User: The target is the invasion protein IalB from Pseudomonadota, possibly one domain of it.
Target sequence: MPLLAAPALMPLLMLAAQSAEDIVDGGDPPWRGQMQCTVTWNDTGGMDDAWTLAVASDTNNMKLAIAARATSADPKPLAKDETRELTPRKAKLEIAGMGGGEVEVTSFAIGEDRMWHDVPLGHVENLDKFPADFALSLTFENTKPMKVEMRDFVGARAYLKRCLDR
Starting binder: MKKRIVPVYVNVDGNDLLIIVDTKEGSLLLVDKDKKIRYYSDAEAAINDLLPPELAERVFDYVDENA

Computed backbone of the complex, before any changes:
């Protein structure tokens, strides 16, 4: 993802202290920035439910990575030492205030009972087109919708844009 | 915040990699682009093998701070 030359020189990567602007936004934002130019939100009650906005360095396309509880419809965990080539699954993506559409989502199991879902969100140029706060809903075939809140997105995208311009 | 699952985005030799550490199992998933994924049962050994030493040390520190 991010191509920052020296994330190893910044021991405080997850503490959101990399940018003075991110720290001074009035306290504890609902997201956490990283030197790799990612922004992560966590569910308020869960330590393992998280969603991360990241930018692919070669294409400048954004992905929202959602770590959430697995369901019986999800792909099975990898076996030890397995290498697996993943086939994207179709899902409906709905963004409040912007409509929706069909996307191809790459999913794989993590841990004992969780899934990682990579959801394409388009080119980084579109960061300013998203609302200041919004909900995103992802629905796979024959499953209940999965909803995540992009809280304080205006702050999160400002951090991400500053990080990318370094 | 403390997590069992710690994702780490790194770049090694111009390649974007995602390392997902399961701190309870001590295992690691390496995501080498959106299409290929590998499971390692020993995260510590994998990190030391996959990353240059200085980056590996920072990844260990990052995981410790977040687990």
Every structure and every binding outcome discussed here is computed; none is measured. The first step makes three substitutions in the binder: I20V in strand 2, D34T in a loop and Y62F in helix 2. How does it fare?

Advisor: It is inferior by the score, so the starting design remains the incumbent. V20 still touches the target's F108, I110 and W116, and position 34 has no steady contact before or after. Y62 hydrogen-bonds to the target's Q34, whereas F62 rests on M35 instead. The whole pose also shifts, and the contacts don't show which substitution is responsible.

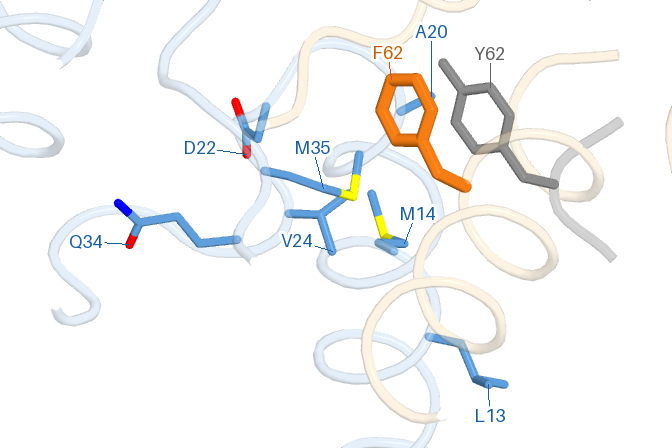
Y62F near the target's Q34 and M35, with the old side chain in gray, the new one in orange and target residues in blue. In every panel, a dashed line is a polar contact in that particular model; the discussion ignores those that don't recur across predictions.

User: Next, from the same incumbent: P7I in strand 1, V31E in strand 3 and Y39W in strand 4?

Advisor: This trio is far inferior by the score, and the incumbent stays. In the incumbent, P7 lies against W116, V31 against F108, and Y39 against L78, A79 and K80, with its backbone paired to D81 and E82. The new model is too uncertain for its contacts to be read. One likely problem is V31E, which would set a charge against the greasy ring of F108.

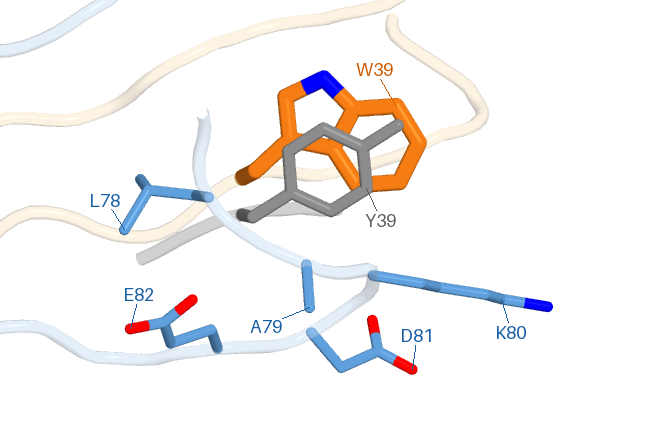
Y39W beside the target's L78, A79, K80, D81 and E82.

User: What about Y9E in strand 1, L29K in strand 3 and S41I in a loop?

Advisor: Far inferior again, so nothing changes in the incumbent. Y9 sits in the middle of the target's Q36, T38, T52, A54 and W116; L29 meets F108 and I110, and S41 meets K80. No trustworthy pose emerges for the variant. Y9E probably hurts, since it trades an aromatic ring beside W116 for a negative charge, but the three substitutions are not separated.

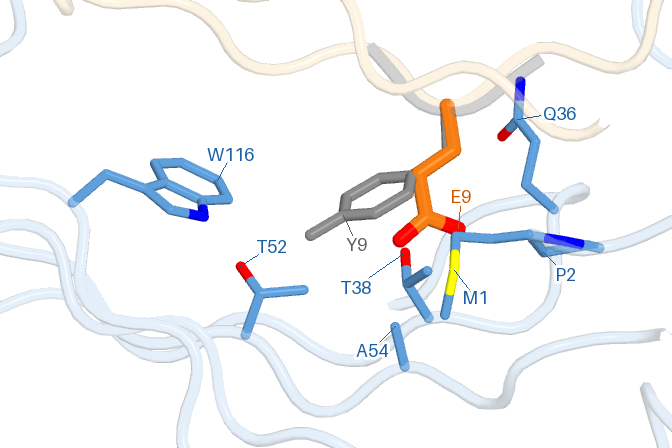
Y9E near the target's Q36, T38, T52, A54 and W116, with the variant laid onto the earlier design's pose.

User: Then a gentler change at the same place, Y9F, together with I37D in strand 4?

Advisor: The pair is inferior by the score, and the incumbent holds. F9 keeps all of Y9's neighbors, adds K63 and pairs its backbone with Q36. D37 gains a salt bridge with the target's R84 and still touches L78 and L86, but it loses F108. A plausible reading is that a charge is costly in this greasy pocket, even with R84 close enough to pair with it.

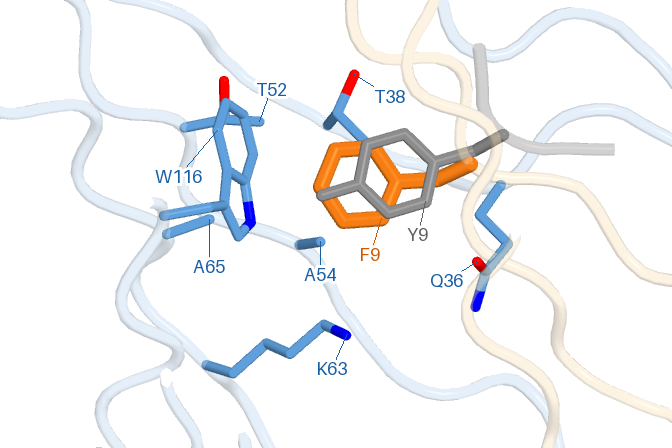
Y9F among the target's Q36, T38, T52, A54, K63 and W116.

User: Position 37 again: I37F, along with K3Q and D34E, both in loops?

Advisor: By the score this is far inferior, and the incumbent is unchanged. I37 nestles against L78, R84, L86 and F108, while K3 only grazes T40, N42 and M47, and D34 has no steady contact. The variant's pose can't be trusted, so its new contacts stay unknown. F37 is bulkier than isoleucine and may be too large here.

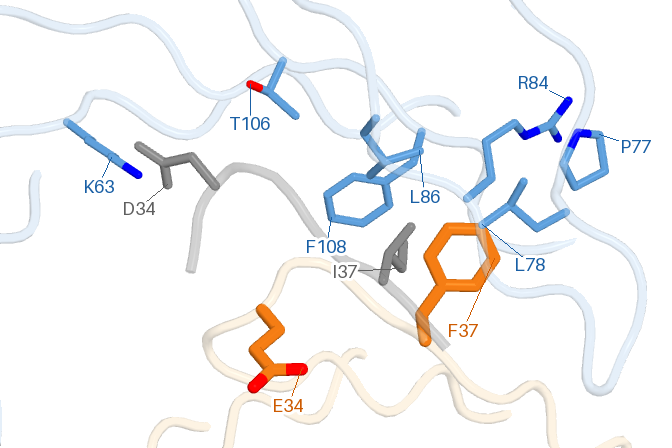
I37F and D34E, with the target's L78, R84, L86 and F108 nearby.

User: Now I5D in strand 1 and K36Y in strand 4?

Advisor: This one is level with the incumbent by the score, and the incumbent is kept. D5 still touches I110, as I5 does, and adds a salt bridge with the target's R114. Y36 settles on T83 and E85, where K36 makes only slight contact with R84 and E85. Perhaps the new charge pair merely offsets the greasy surface lost at position 5.

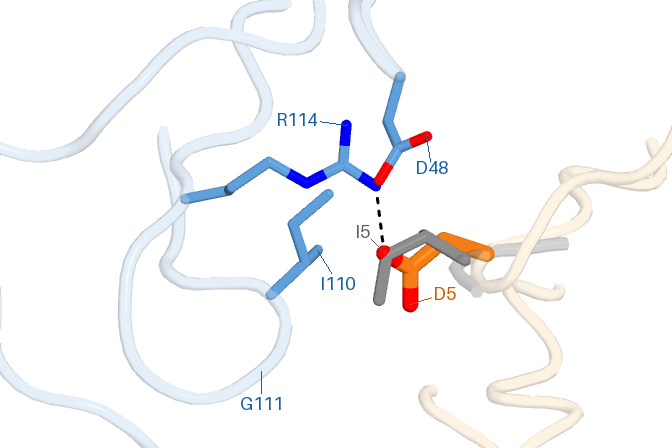
I5D near the target's D48, I110, G111 and R114.

User: And K3W, L29P and I37L together?

Advisor: Far inferior by the score; the incumbent remains. The prediction gives no dependable placement, so only the old contacts can be described: L29 on F108 and I110, I37 on L78, R84, L86 and F108, and K3 at the margin. L29P is a likely culprit, because proline lacks the backbone N–H that strands use for pairing.

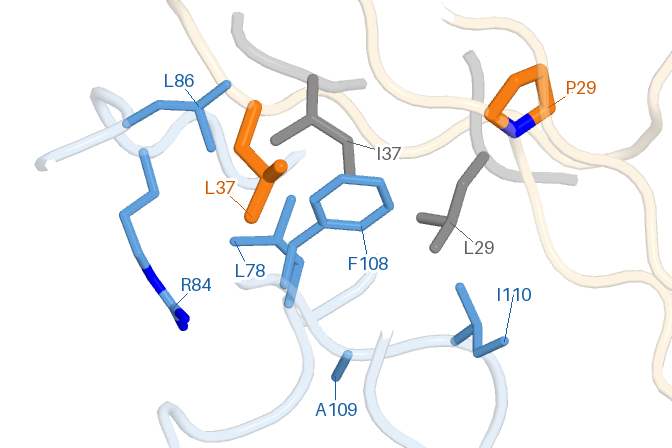
I37L and L29P, with the target's L78, R84, L86, F108 and I110.

User: How about D16H and L18P, both in strand 2, with Y62F?

Advisor: It comes out inferior by the score, and the incumbent stays put. D16 hydrogen-bonds to the target's S57, to both its side chain and its backbone; H16 bonds to Q36 instead and touches A56. L18 rests on W116, but P18 reaches nothing steadily. F62 trades Q34 for M35. Losing the greasy contact with W116 probably contributes.

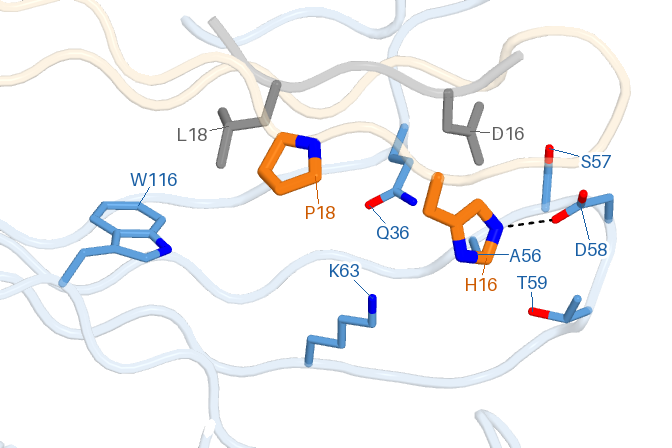
D16H and L18P near the target's Q36, A56, S57 and W116.

User: R4K in a loop, I5T and I37E?

Advisor: The score puts this far below the incumbent, which is retained. R4 forms a salt bridge with the target's E112, I5 touches I110, and I37 fills its place by L78, R84, L86 and F108. The variant yields no reliable pose. R4K preserves the positive charge, so I37E looks the more suspect: like I37D, it brings an acid to a mostly greasy site.

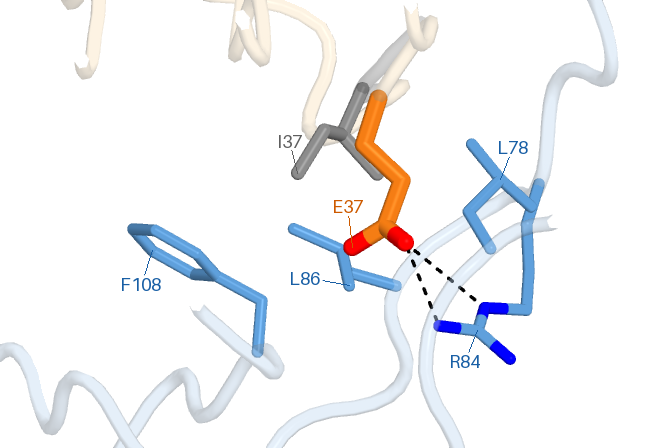
I37E beside the target's L78, R84, L86 and F108.

User: I5Y with L29Q?

Advisor: Neither superior nor inferior by the score, so the incumbent is kept. Y5 touches I110 and adds G111. Q29 gives up F108 but keeps I110, and its side chain hydrogen-bonds to the backbone of the target's A109. That bond may compensate for the lost greasy contact, though the pose shifts as well.

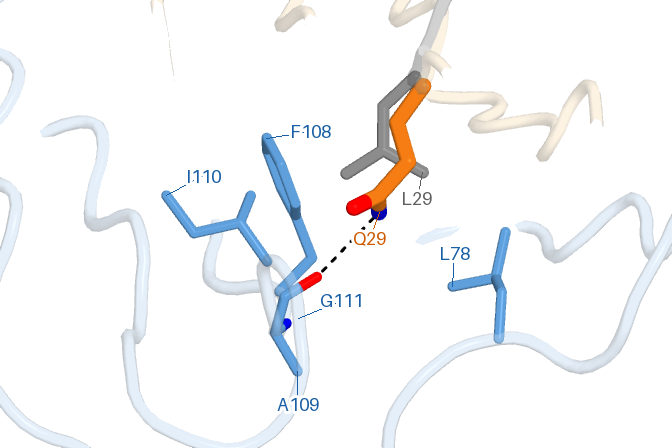
L29Q near the target's F108, A109 and I110.

User: N11D in strand 1, with R58K and Y62E in helix 2?

Advisor: Roughly equal by the score, and the incumbent stays. D11 pairs its backbone with Q34 and hydrogen-bonds to Q36 and S57, where N11 has no steady contact. K58 and E62 both touch M35, and E62 loses the bond to Q34. The pose shifts, bringing V10, K35 and L55 new contacts too. The contacts don't explain why these additions bring no predicted gain.

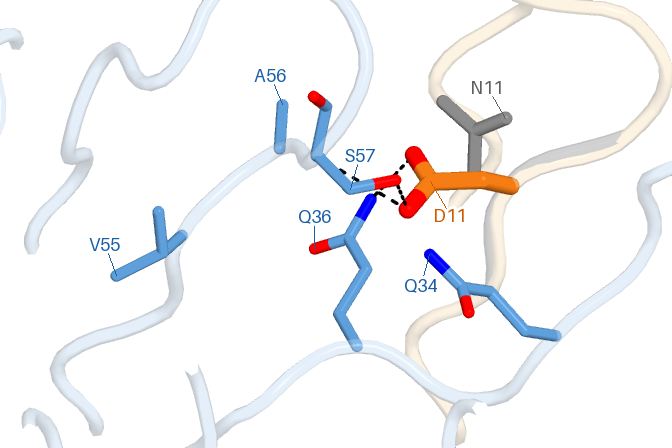
N11D near the target's Q34, Q36 and S57, with the old binder laid onto the new pose.

User: I37V with Y62F?

Advisor: This pair is superior by the score and becomes the incumbent, now carrying V37 and F62. V37 keeps L78, L86, F108 and the backbone pairing with R84, giving up only the side-chain contact with R84. F62 touches Q34 and M35, and K35 gains T106 as the pose shifts. A smaller side chain that is still greasy may suit position 37, but the two substitutions are not isolated.

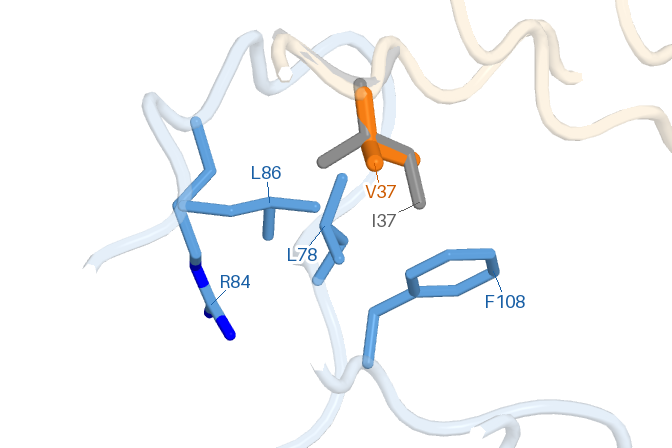
I37V beside the target's L78, R84, L86 and F108.

User: From that new incumbent, K3P and L18N?

Advisor: Far inferior by the score, so V37 and F62 stay without these additions. P3 only brushes N42 and M47. N18 leaves W116 and just grazes K63, and Y9 loses W116 too. R4 swaps its salt bridge with E112 for contacts at M47 and D48. Polar asparagine is probably a poor substitute for leucine beside W116.

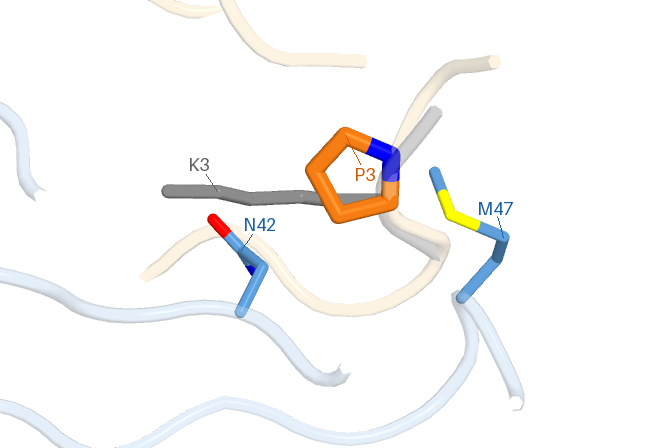
K3P near the target's N42 and M47, with the old binder laid onto the new pose.

User: P7R, R38Y in strand 4, and F62L?

Advisor: Also far inferior by the score; the incumbent is untouched. R7 still lies against W116 and Y38 still against T83, while L62 loses both Q34 and M35. These contacts don't account for so large a drop.

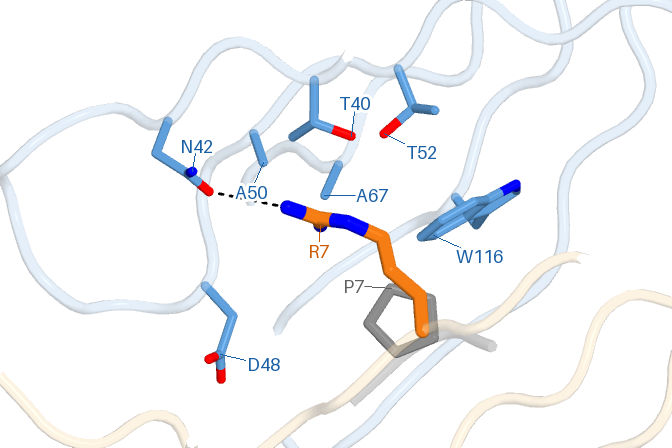
P7R near the target's T52 and W116.

User: L18F with K36Y?

Advisor: Far inferior by the score, and the incumbent holds. F18 keeps W116, and Y36 adds T83 to the E85 contact that K36 has. Yet Y9 loses W116, K35 loses T106, and K3 comes near the like-charged R32, despite small gains at V10 and D16. The larger F18 may be crowding Y9 away from W116.

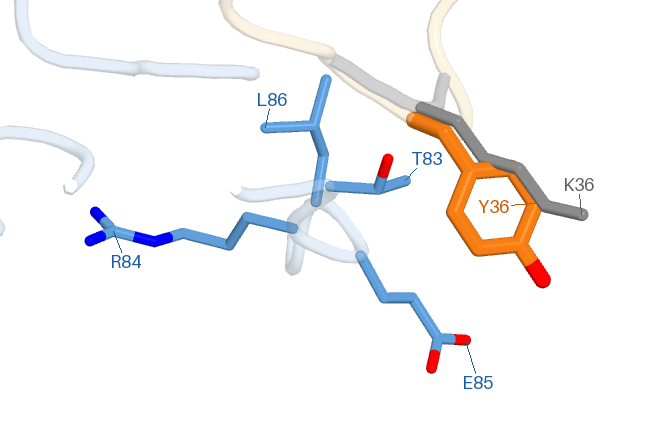
K36Y near the target's T83, R84 and E85.

User: I5Y returns, now with E25K in a loop and F62V?

Advisor: Superior by the score: Y5, K25 and V62 join V37 in the new incumbent. I5 only skims I110 and G111, whereas Y5 touches both along with D48 and R114, and hydrogen-bonds to D113. K25 forms a salt bridge with E112, where E25 has no steady contact. V62 reaches nothing, and K24 loses its own bridge to E112. Replacing an acid near E112 with a base plausibly helps, but the three changes arrive together.

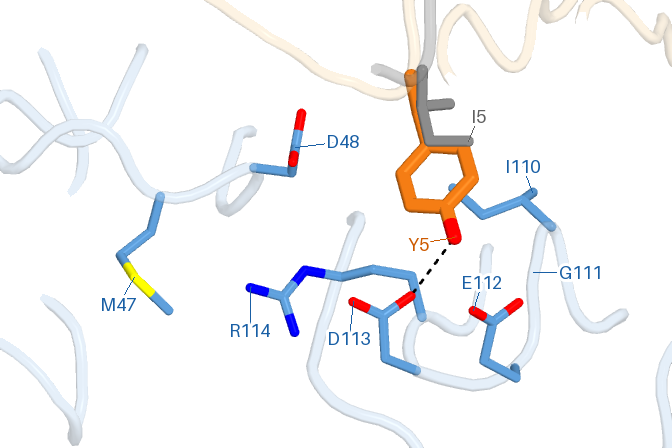
I5Y near the target's D48, I110, G111, D113 and R114.

User: M1L in a loop, Y5S, and K35Q in strand 4?

Advisor: Superior by the score once more, so L1, S5 and Q35 enter the incumbent. S5 gives up Y5's broad contacts for one side-chain hydrogen bond to the backbone of G111. Q35 keeps its backbone pairing with L86 and adds a hydrogen bond to T106; L1 barely meets G46. R4 now touches G111 and E112, while K25 loses its bridge to E112. The smaller S5 may leave R4 more room, though no single substitution can claim the gain.

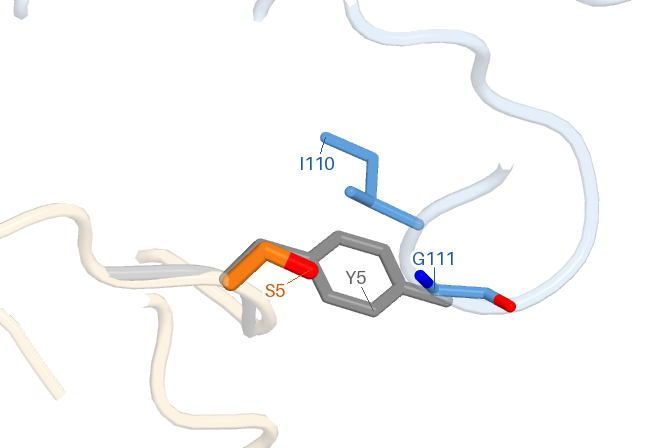
Y5S near the target's I110 and G111, with the old binder laid onto the new pose.

User: Which design is best overall, and what does this target want from a binder?

Advisor: The best is this last incumbent, far superior to the start by the score. It differs by M1L, I5S, E25K, K35Q, I37V and Y62V.
Final binder: LKKRSVPVYVNVDGNDLLIIVDTKKGSLLLVDKDQKVRYYSDAEAAINDLLPPELAERVFDVVDENA

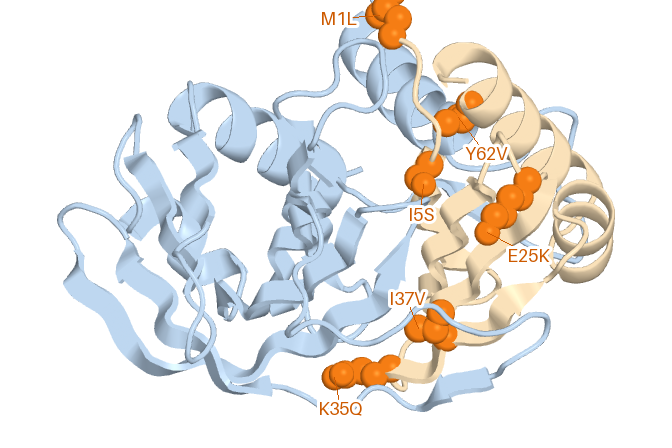
The whole final complex, with the target in pale blue, the binder in pale orange and the side chains that differ from the start as orange spheres.

The predictions favor a greasy core. L18, I20 and P7 meet W116, with Y9 beside them; L29, V31 and V37 meet F108. Position 18 favors leucine: proline, asparagine and phenylalanine all appear in losing steps. Position 9 favors tyrosine, and position 37 a compact greasy side chain, with valine the only replacement in a winning step. Acids at 9, 31 and 37 and proline at 29 are best avoided, although each was tried only in company. Glutamine at 29 is tolerated.

Around the core, polar and charged groups serve better. R4 and K24 pair with the acidic E112, D16 bonds to S57, R58 pairs with D22, and Q35 bonds to T106. Position 5 is permissive: aspartate and tyrosine each hold level in one step, and tyrosine, then serine, appear in winning ones. Position 62 needs no contact at all in the final model. More contacts don't guarantee a better prediction, and because substitutions came in groups, these preferences remain tentative.